Side-chain swaps in a minibinder against aralkylamine N-acetyltransferase

The target was aralkylamine N-acetyltransferase from mosquitoes (Culicidae).

Target sequence: MARSINVEYSVAKSEDYDSVRDFVVKHYYADEPLNTSYVYGSEPAEDDVDFSLSFLFQSMAVKATDEGRLVGVSIGSPVYPEYLADLLKAAEVAKTRKWRDNLLLLAHLQRLANVLERFRVDRCYDIEILAVHPDYRGHSIGRRLFEEQFRQGRSLGYPLASADCSSYYSARIAERVGMECVAKLAYADYRDESGVQLFRPKEPHLEVQTFAKVL

Starting binder sequence: MKELDLSKPFSPEEQEELYRYVLELLEAGEYSIDEIIDYVRAAFFFSYIDSETARRILAAIRDH

This is the structural model for those sequences.
């Protein structure tokens, strides 16, 4: 029988910023297939980290704690009508190649999924980051973080949630929580203008899948 | 809020000026925290400020 744990879920507050940042750097970027398989290096882009963390101050981060210990984090961010254009513009002026390539991938995924038009909504709550402490895997914390984010997105007035699942495992969780797969992109099919495959995750991570759920 | 000038990269002096401007916005209370966050995020997203300056601003917002 698994050991007893008492996991509590709550919306992260500004006071949680440092601990959430440390957790995301340590437990999300170190294992995330896009970041770790990027052909020109696996170090997280600082731009990526700080951009995502800014949404904590707008009540879009959910934390899971076990007796005060941070054991899981998820961070959401908005998709809005100008988002694709903004991604392309930001990529144009990005100061590092990794940040530029990440933004261009996101723009490509936004084109493929097109969730605002597909679902006839004007905004979507995207679950951008989800990480669970390795010692706490197998206790349904990932599933609960998705569910808490659905509750949070609904509470913030969003009609739709989405997630780009870069791993085989996150895609399985998205299915279990009732999300619908609306687009797929095999990593082998995503190449830059010189034909270079920019992201080369190991099996079983063969594709990124975009999921959506009406809230 | 001040419009961001996309015609040139921000110098360290201009980034420091933006940091101080955000501190003034926080003190004045004319804009909500959400509005200030959106402004700072846009400045960062479009490369007007670097990660170090963004972290300083977010820390100031955390402590406000």
């Amino acid at each position: 029988m698994a050991r007893s744990i008492n996991v509590e879920y709550s919306v992260a507050k500004s006071e949680d910023y440092d601990s959430v940042r440390d957790f995301v750097v340590k437990h999300y970027y170190a294992d995330e297939p896009l970041n770790t398989s990027y052909v020109y290096g696996s170090e997280p882009a600082e731009d990526d980290v700080d951009f995502s963390l800014s949404f904590l101050f707008q009540s879009m981060a959910v934390k899971a704690t076990d007796e005060g210990r941070l054991v899981g984090v998820s961070i959401g961010s908005p998709v809005y009508p100008e988002y694709l254009a903004d991604l392309l513009k930001a990529a144009e002026v990005a100061k590092t190649r990794k940040w530029r390539d990440n933004l261009l991938l996101l723009a490509h995924l936004q084109r493929l999924a097109n969730v605002l038009e597909r679902f006839r909504v004007d905004r979507c709550y995207d679950i951008e980051i989800l990480a669970v402490h390795p010692d706490y895997r197998g206790h349904s914390i990932g599933r609960r973080l998705f569910e808490e984010q659905f509750r949070q997105g609904r509470s913030l007035g969003y009609p739709l949630a989405s997630a780009d699942c870069s791993s085989y495992y996150s895609a399985r969780i998205a299915e279990r929580v009732g999300m619908e797969c609306v687009a797929k992109l095999a990593y082998a099919d995503y190449r830059d203008e010189s034909g270079v495959q920019l992201f080369r995750p190991k099996e079983p991570h063969l594709e990124v899948q975009t999921f959506a759920k009406v809230l | 809020m001040k419009e961001l000038d996309l015609s040139k990269p921000f110098s360290p002096e201009e980034q420091e000026e933006l940091y101080r401007y955000v501190l003034e916005l926080l003190e004045a209370g004319e804009y909500s925290i959400d509005e200030i966050i959106d402004y700072v995020r846009a400045a960062f997203f479009f490369s007007y400020i670097d990660s170090e300056t963004a972290r300083r601003i977010l820390a100031a917002i955390r402590d406000h």

All structures and changes in binding described here were predicted by computation, and none was confirmed by measurement.

The first trial made F45L+S51D+R55F, which, set against the starting design, was predicted to be a far weaker binder. Binder Phe45, on helix 2, had nestled among target Phe51, Asp86, Leu87, Ala90, Trp99 and Leu103. On helix 3, binder Ser51 had hydrogen-bonded to target Asp47, and binder Arg55 had formed salt bridges with target Glu46 and Asp50. The variant could not be placed reliably. Leucine may have underfilled a greasy pocket, and adding an acid while removing a base may have repelled the acidic patch, but no swap could be blamed individually. The starting design remained the current lead.

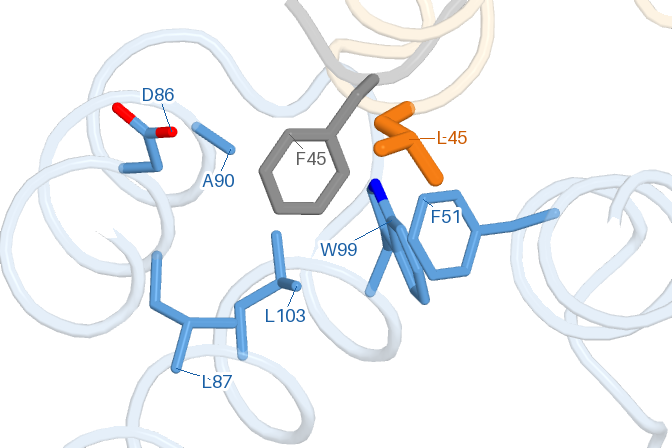
F45L laid onto the earlier pose near target Phe51, Trp99 and Leu103, with the old side chain gray, the new one orange and target residues blue. Dashes in these pictures mark polar contacts in a single prediction; the text goes by what most predictions agree on, which may be fewer bonds.

The second trial, R62Y, seemed to hurt predicted binding badly. Binder Arg62, near the end of helix 3, had rested against target Ser14, Tyr17 and Phe57 and made a salt bridge with target Asp18. No trustworthy pose emerged with tyrosine, which offers a ring for packing but no positive charge, so losing the salt bridge was a plausible cause.

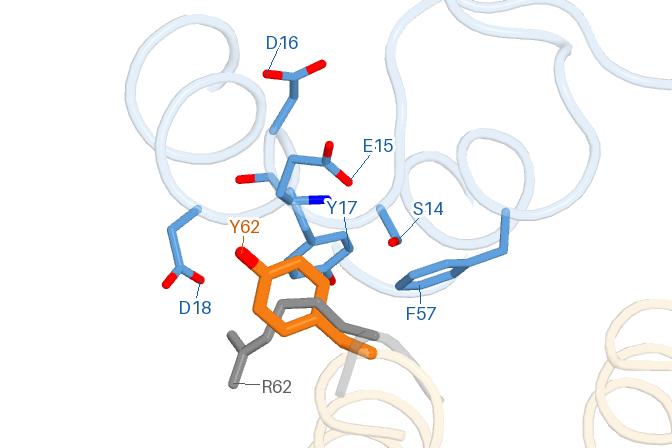
R62Y beside target Ser14, Tyr17, Asp18 and Phe57.

Following F44V+F46N+R62F in the third trial, predicted binding was greatly reduced. Binder Phe44 had lain against target Asp47, Asp50 and Phe51, and binder Phe46 against target Asp86, Lys89 and Ala90. Both rings gave way to smaller groups, while binder position 62 again lost the charge that paired with target Asp18. The resulting complex was uncertain, and any of these changes could have contributed.

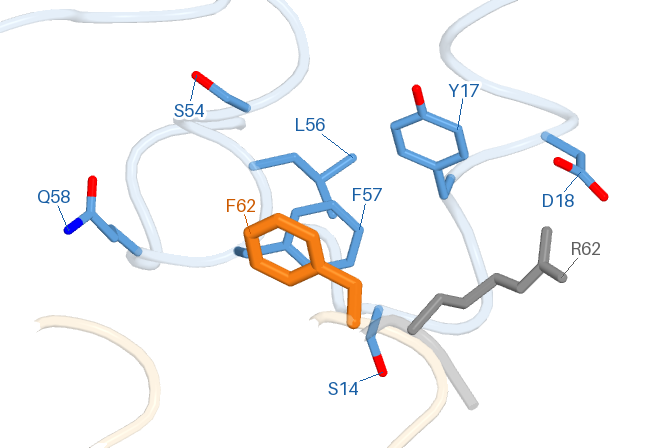
R62F overlaid on the earlier pose, with target Ser14, Tyr17, Asp18 and Phe57.

Against the current lead, the fourth trial's S51N variant lost heavily on predicted affinity. Binder Ser51 had sat against target Glu46 and hydrogen-bonded to both the backbone and side chain of target Asp47. Asparagine also makes hydrogen bonds, but it is larger and holds its polar atoms farther out. Its placement was unresolved, so a poor fit in this close space was only an inference.

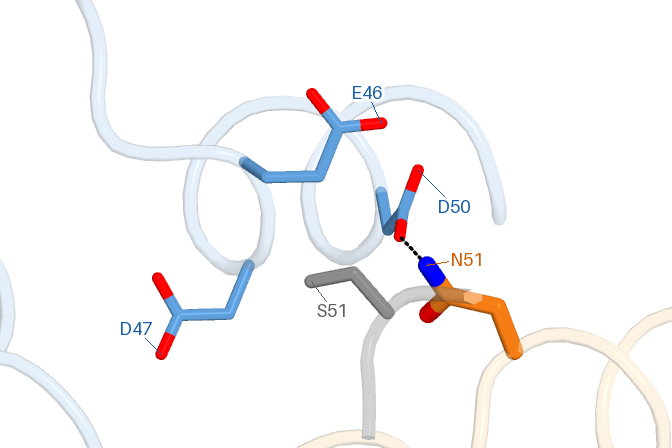
S51N next to target Glu46, Asp47 and Asp50.

The fifth trial's D38Y+F46V+R62D variant, set against the current lead, was computed to bind far more weakly. Binder Asp38 had hydrogen-bonded to target Gln58, and tyrosine put a bulky ring in its place. Valine shortened binder position 46, and aspartate at binder position 62 brought a negative charge toward target Asp18. Repulsion there seemed likely, though with combined swaps and no dependable structure the cause stayed open.

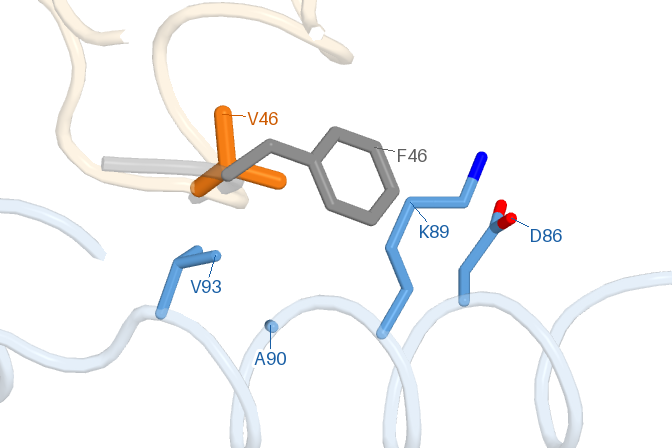
F46V with target Asp86, Lys89, Ala90 and Val93.

In the sixth trial, F46K appeared to do serious harm to modelled binding. The ring of binder Phe46 had covered target Ala90 and leaned on neighbouring Asp86 and Lys89. Lysine might in principle have paired with that aspartate, but no convincing pose was found. This stretch of target helix probably preferred a broad nonpolar face to a flexible charged chain.

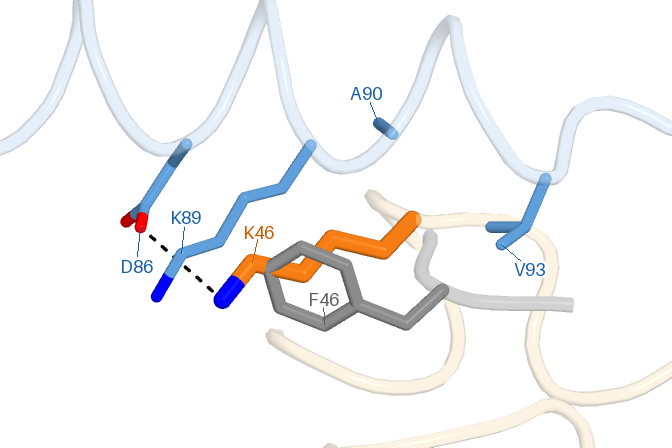
F46K beside target Asp86, Lys89, Ala90 and Val93.

Following R41W in the seventh trial, computed binding fell sharply. Binder Arg41 had done double duty on helix 2, packing against target Phe51 and Phe55 while hydrogen-bonding to target Ser54 and Gln58. The tryptophan variant had no well-defined pose. Its rigid ring might suit aromatic neighbours, but presumably could not reproduce the reach and hydrogen bonding of arginine.

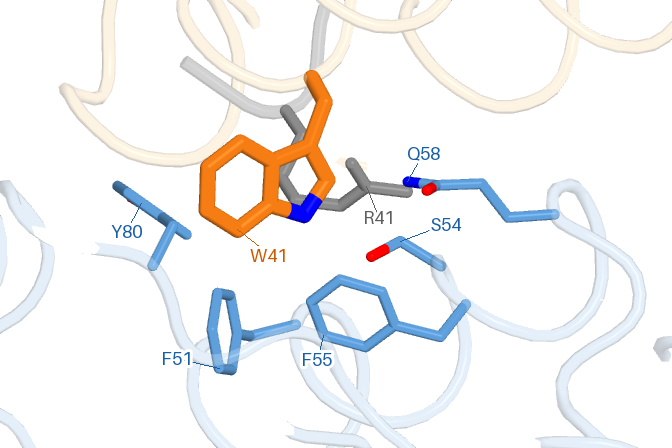
R41W among target Phe51, Ser54, Phe55 and Gln58.

The eighth trial, D38I+R41V+R55D, lost to the current lead by a wide margin on predicted affinity. Binder Asp38 and Arg41 had both hydrogen-bonded to target Gln58, which isoleucine and valine side chains cannot do. The charge at binder position 55 was also reversed beside target Glu46 and Asp50. Each change was a possible liability, and no reliable complex was available to show the new contacts.

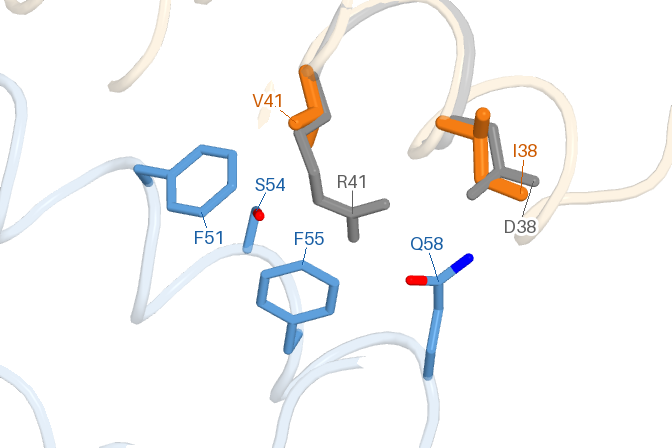
R41V and D38I laid onto the earlier pose, with target Phe51, Ser54, Phe55 and Gln58.

Compared with the current lead, the S51R variant of the ninth trial was predicted to be a much weaker binder. A positive charge might have complemented target Glu46 and Asp47, the partners of binder Ser51, yet the variant found no secure placement. Taken with S51N, this suggested that small size mattered more here than matching charge.

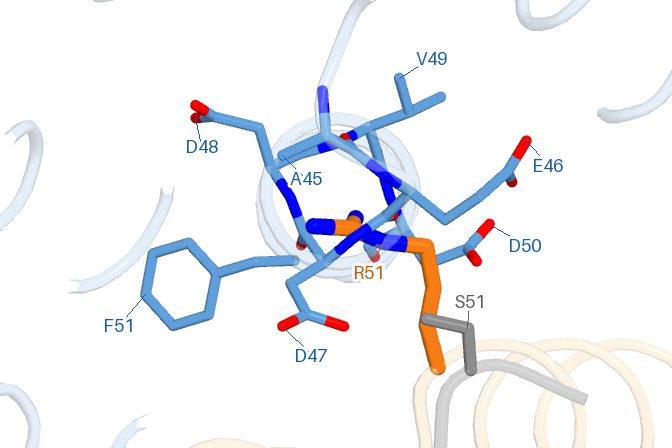
S51R superimposed on the earlier pose near target Glu46, Asp47 and Asp50.

The tenth trial, I37Q+F44L+S51Q, seemed to damage predicted binding severely. Binder Ile37 had packed against target Phe57 and Gln58, and glutamine made that position polar. Leucine replaced the ring at binder position 44, and binder Ser51 was enlarged once more. That last change echoed the earlier single swaps, but the pose was uncertain and the effects could not be separated.

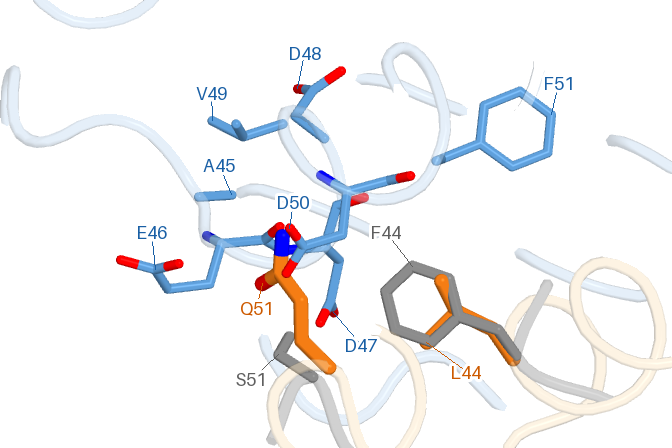
S51Q and F44L laid onto the earlier pose, with target Glu46, Asp47, Asp50 and Phe51.

After D34Q in the eleventh trial, expected binding was much reduced. Binder Asp34 had touched the target only through a backbone hydrogen bond with target Gln58, which a side-chain swap need not disturb. The variant gave no credible pose, and the contacts did not explain so large a loss.

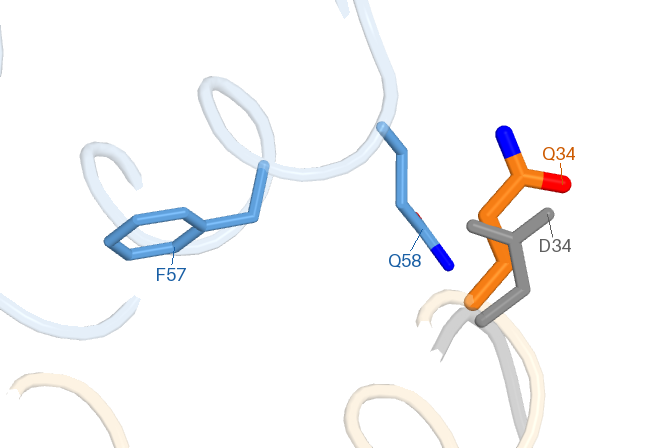
D34Q near target Phe57 and Gln58.

Against the current lead, the twelfth trial's S47M variant lost on predicted affinity, plainly but less heavily than the earlier variants. Binder Ser47, in the loop between helices 2 and 3, had touched target Val93 and Lys95 and hydrogen-bonded to the backbone of that valine. Methionine could not be positioned with confidence; its greater length and lack of a hydroxyl probably suited the site poorly.

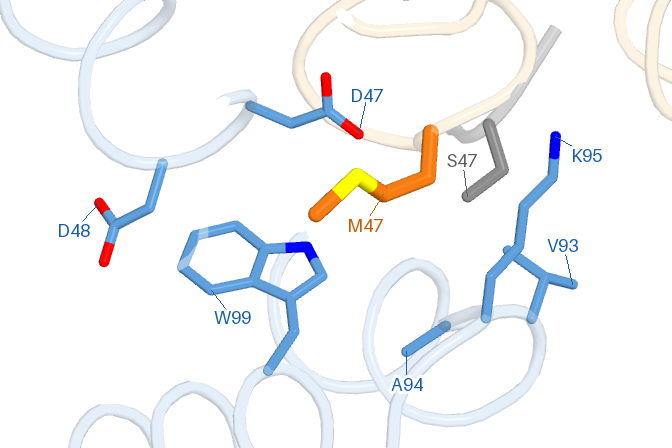
S47M with target Asp47, Val93, Ala94 and Lys95.

In the thirteenth trial, F46E gave a far weaker predicted binder than the current lead, which was still the starting design. Glutamate might have paired with target Lys89, but no firm pose supported that. With both charges now disfavored at binder position 46, the simplest reading was that the phenylalanine's packing over target Asp86, Lys89 and Ala90 mattered most.

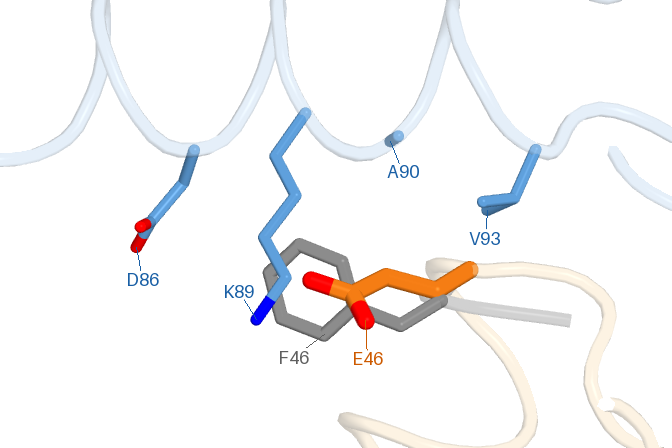
F46E beside target Asp86, Lys89, Ala90 and Val93.

The fourteenth trial, F44I, seemed to help predicted binding greatly, and the variant became the current lead. Binder Ile44 touched the same target residues as the phenylalanine had: Asp47, Asp50 and Phe51. Elsewhere, binder Ser51 lost a hydrogen bond to target Asp47, binder Arg55 its salt bridge with target Asp50, and binder Leu58 its contact with target Ser54. A compact branched side chain may have let the helix seat more comfortably, but the contacts alone did not account for the gain.

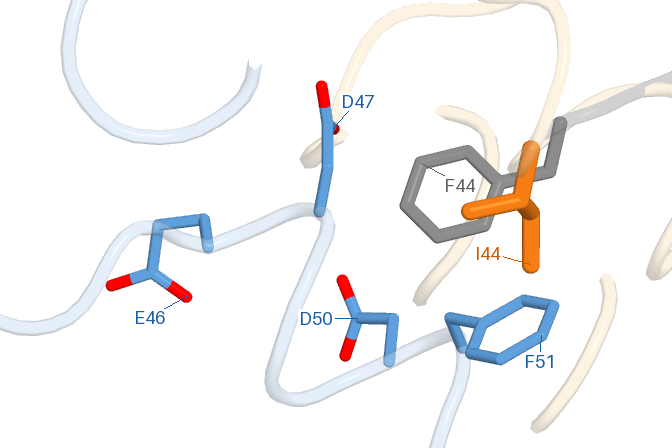
F44I with target Glu46, Asp47, Asp50 and Phe51.

Following E17A+I37V+Y48L, added on top of F44I in the fifteenth trial, predicted binding was strongly enhanced, and all three swaps passed into the current lead. Binder Val37 kept the isoleucine's packing against target Phe57 and Gln58. Binder positions 17, on helix 1, and 48, in the loop, had no persistent target contact before or after.

The surrounding interface shifted nonetheless. Binder Phe46 reached target Val93, and binder Ser47 gained a hydrogen bond to target Asp47 and contact with target Ala94. Binder Phe10 parted from target Lys95 and binder Ile44 from target Asp47, while binder Arg55 gave up its salt bridge with target Glu46. The loop may have settled more closely against the target, though no single swap could take the credit.

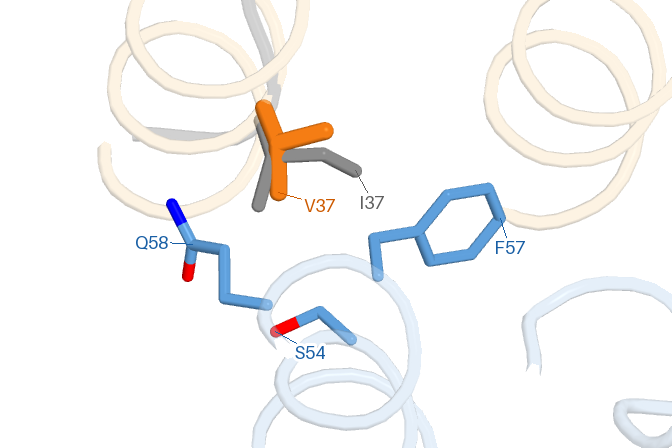
I37V beside target Ser54, Phe57 and Gln58.

Against this current lead, the sixteenth trial's R41S+F45V+S51N variant lost badly on computed affinity. Binder Arg41 had spanned target Phe51, Ser54, Phe55 and Gln58, binder Phe45 had filled the pocket by target Trp99, and binder Ser51 had touched target Glu46 while now hydrogen-bonding to target Asp50. The variant had no dependable pose. Shortening two large side chains probably left gaps, and S51N had already been unfavorable alone in the starting design.

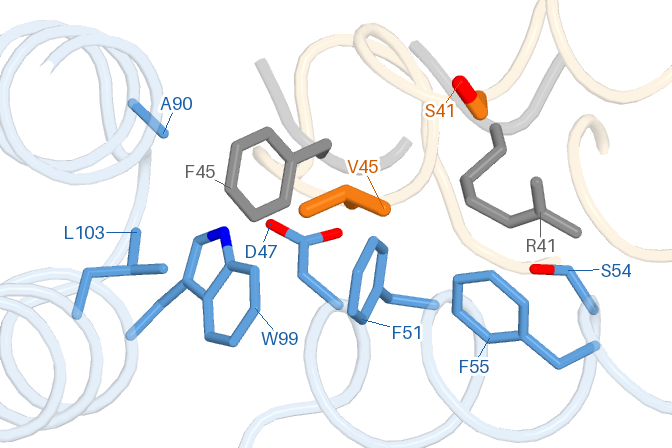
F45V and R41S overlaid on the earlier pose, with target Phe51, Ser54, Phe55 and Trp99.

The seventeenth trial's I44N+F45Y+F46M variant, set against the current lead, was predicted to be a far weaker binder. Binder Ile44 had rested on target Asp50 and Phe51, binder Phe45 in the adjacent pocket, and binder Phe46 along the target helix from Asp86 to Val93. Asparagine and tyrosine introduced polar groups that may have been costly to bury, and methionine removed a flat ring. The new contacts could not be established, nor the loss assigned to one swap.

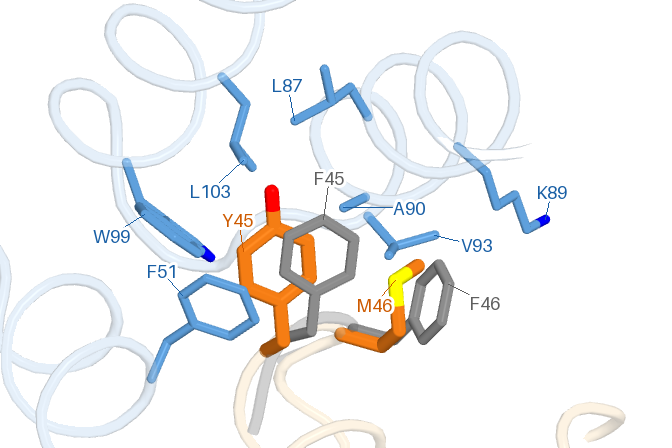
F45Y and F46M laid onto the earlier pose, with target Phe51, Ala90, Val93, Trp99 and Leu103.

The best design overall came from the fifteenth trial. It carried E17A+I37V+F44I+Y48L, had a confidently modelled interface, and was predicted to bind far better than the start.

Final binder sequence: MKELDLSKPFSPEEQEALYRYVLELLEAGEYSIDEIVDYVRAAIFFSLIDSETARRILAAIRDH

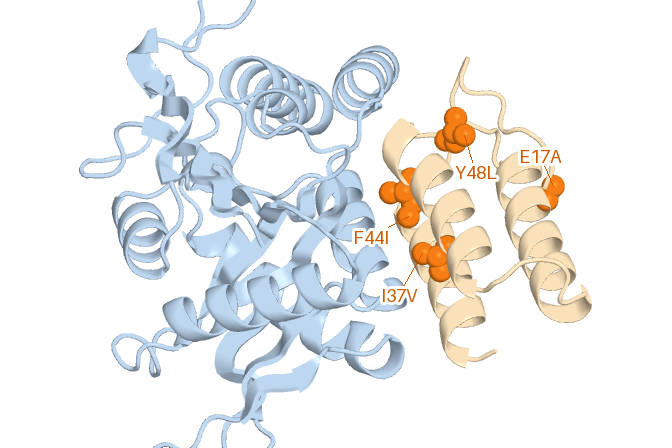
The whole final complex, with the target pale blue, the binder pale orange and side chains that differ from the start as orange spheres.

The predictions favored a nonpolar core on binder helix 2: Phe45 in the pocket lined by target Phe51, Leu87, Trp99 and Leu103, Phe46 across target Ala90 and Val93, and isoleucine rather than phenylalanine at binder position 44. Either charge at binder position 46 was disfavored, while the case for binder Phe45 rested on its contacts and on combined swaps. Binder Val37, against target Phe57, was favored as a set with binder Ala17 and Leu48.

Around that core, the predictions favored arginine at binder position 41, reaching target Ser54 and Gln58, and at binder position 62, pairing with target Asp18, over the aromatic replacements tried. They favored small serines over longer side chains at binder positions 47 and 51, and aspartate over glutamine at binder position 34. Binder Asp38 and Arg55 were never changed alone, and binder Leu58 and Ile61, both against target Phe57, were never changed at all, so their needs remained less certain. The swaps to avoid, by these predictions, were those that enlarged the serines, traded away Arg41 or Arg62, or put charge into the binder's nonpolar face.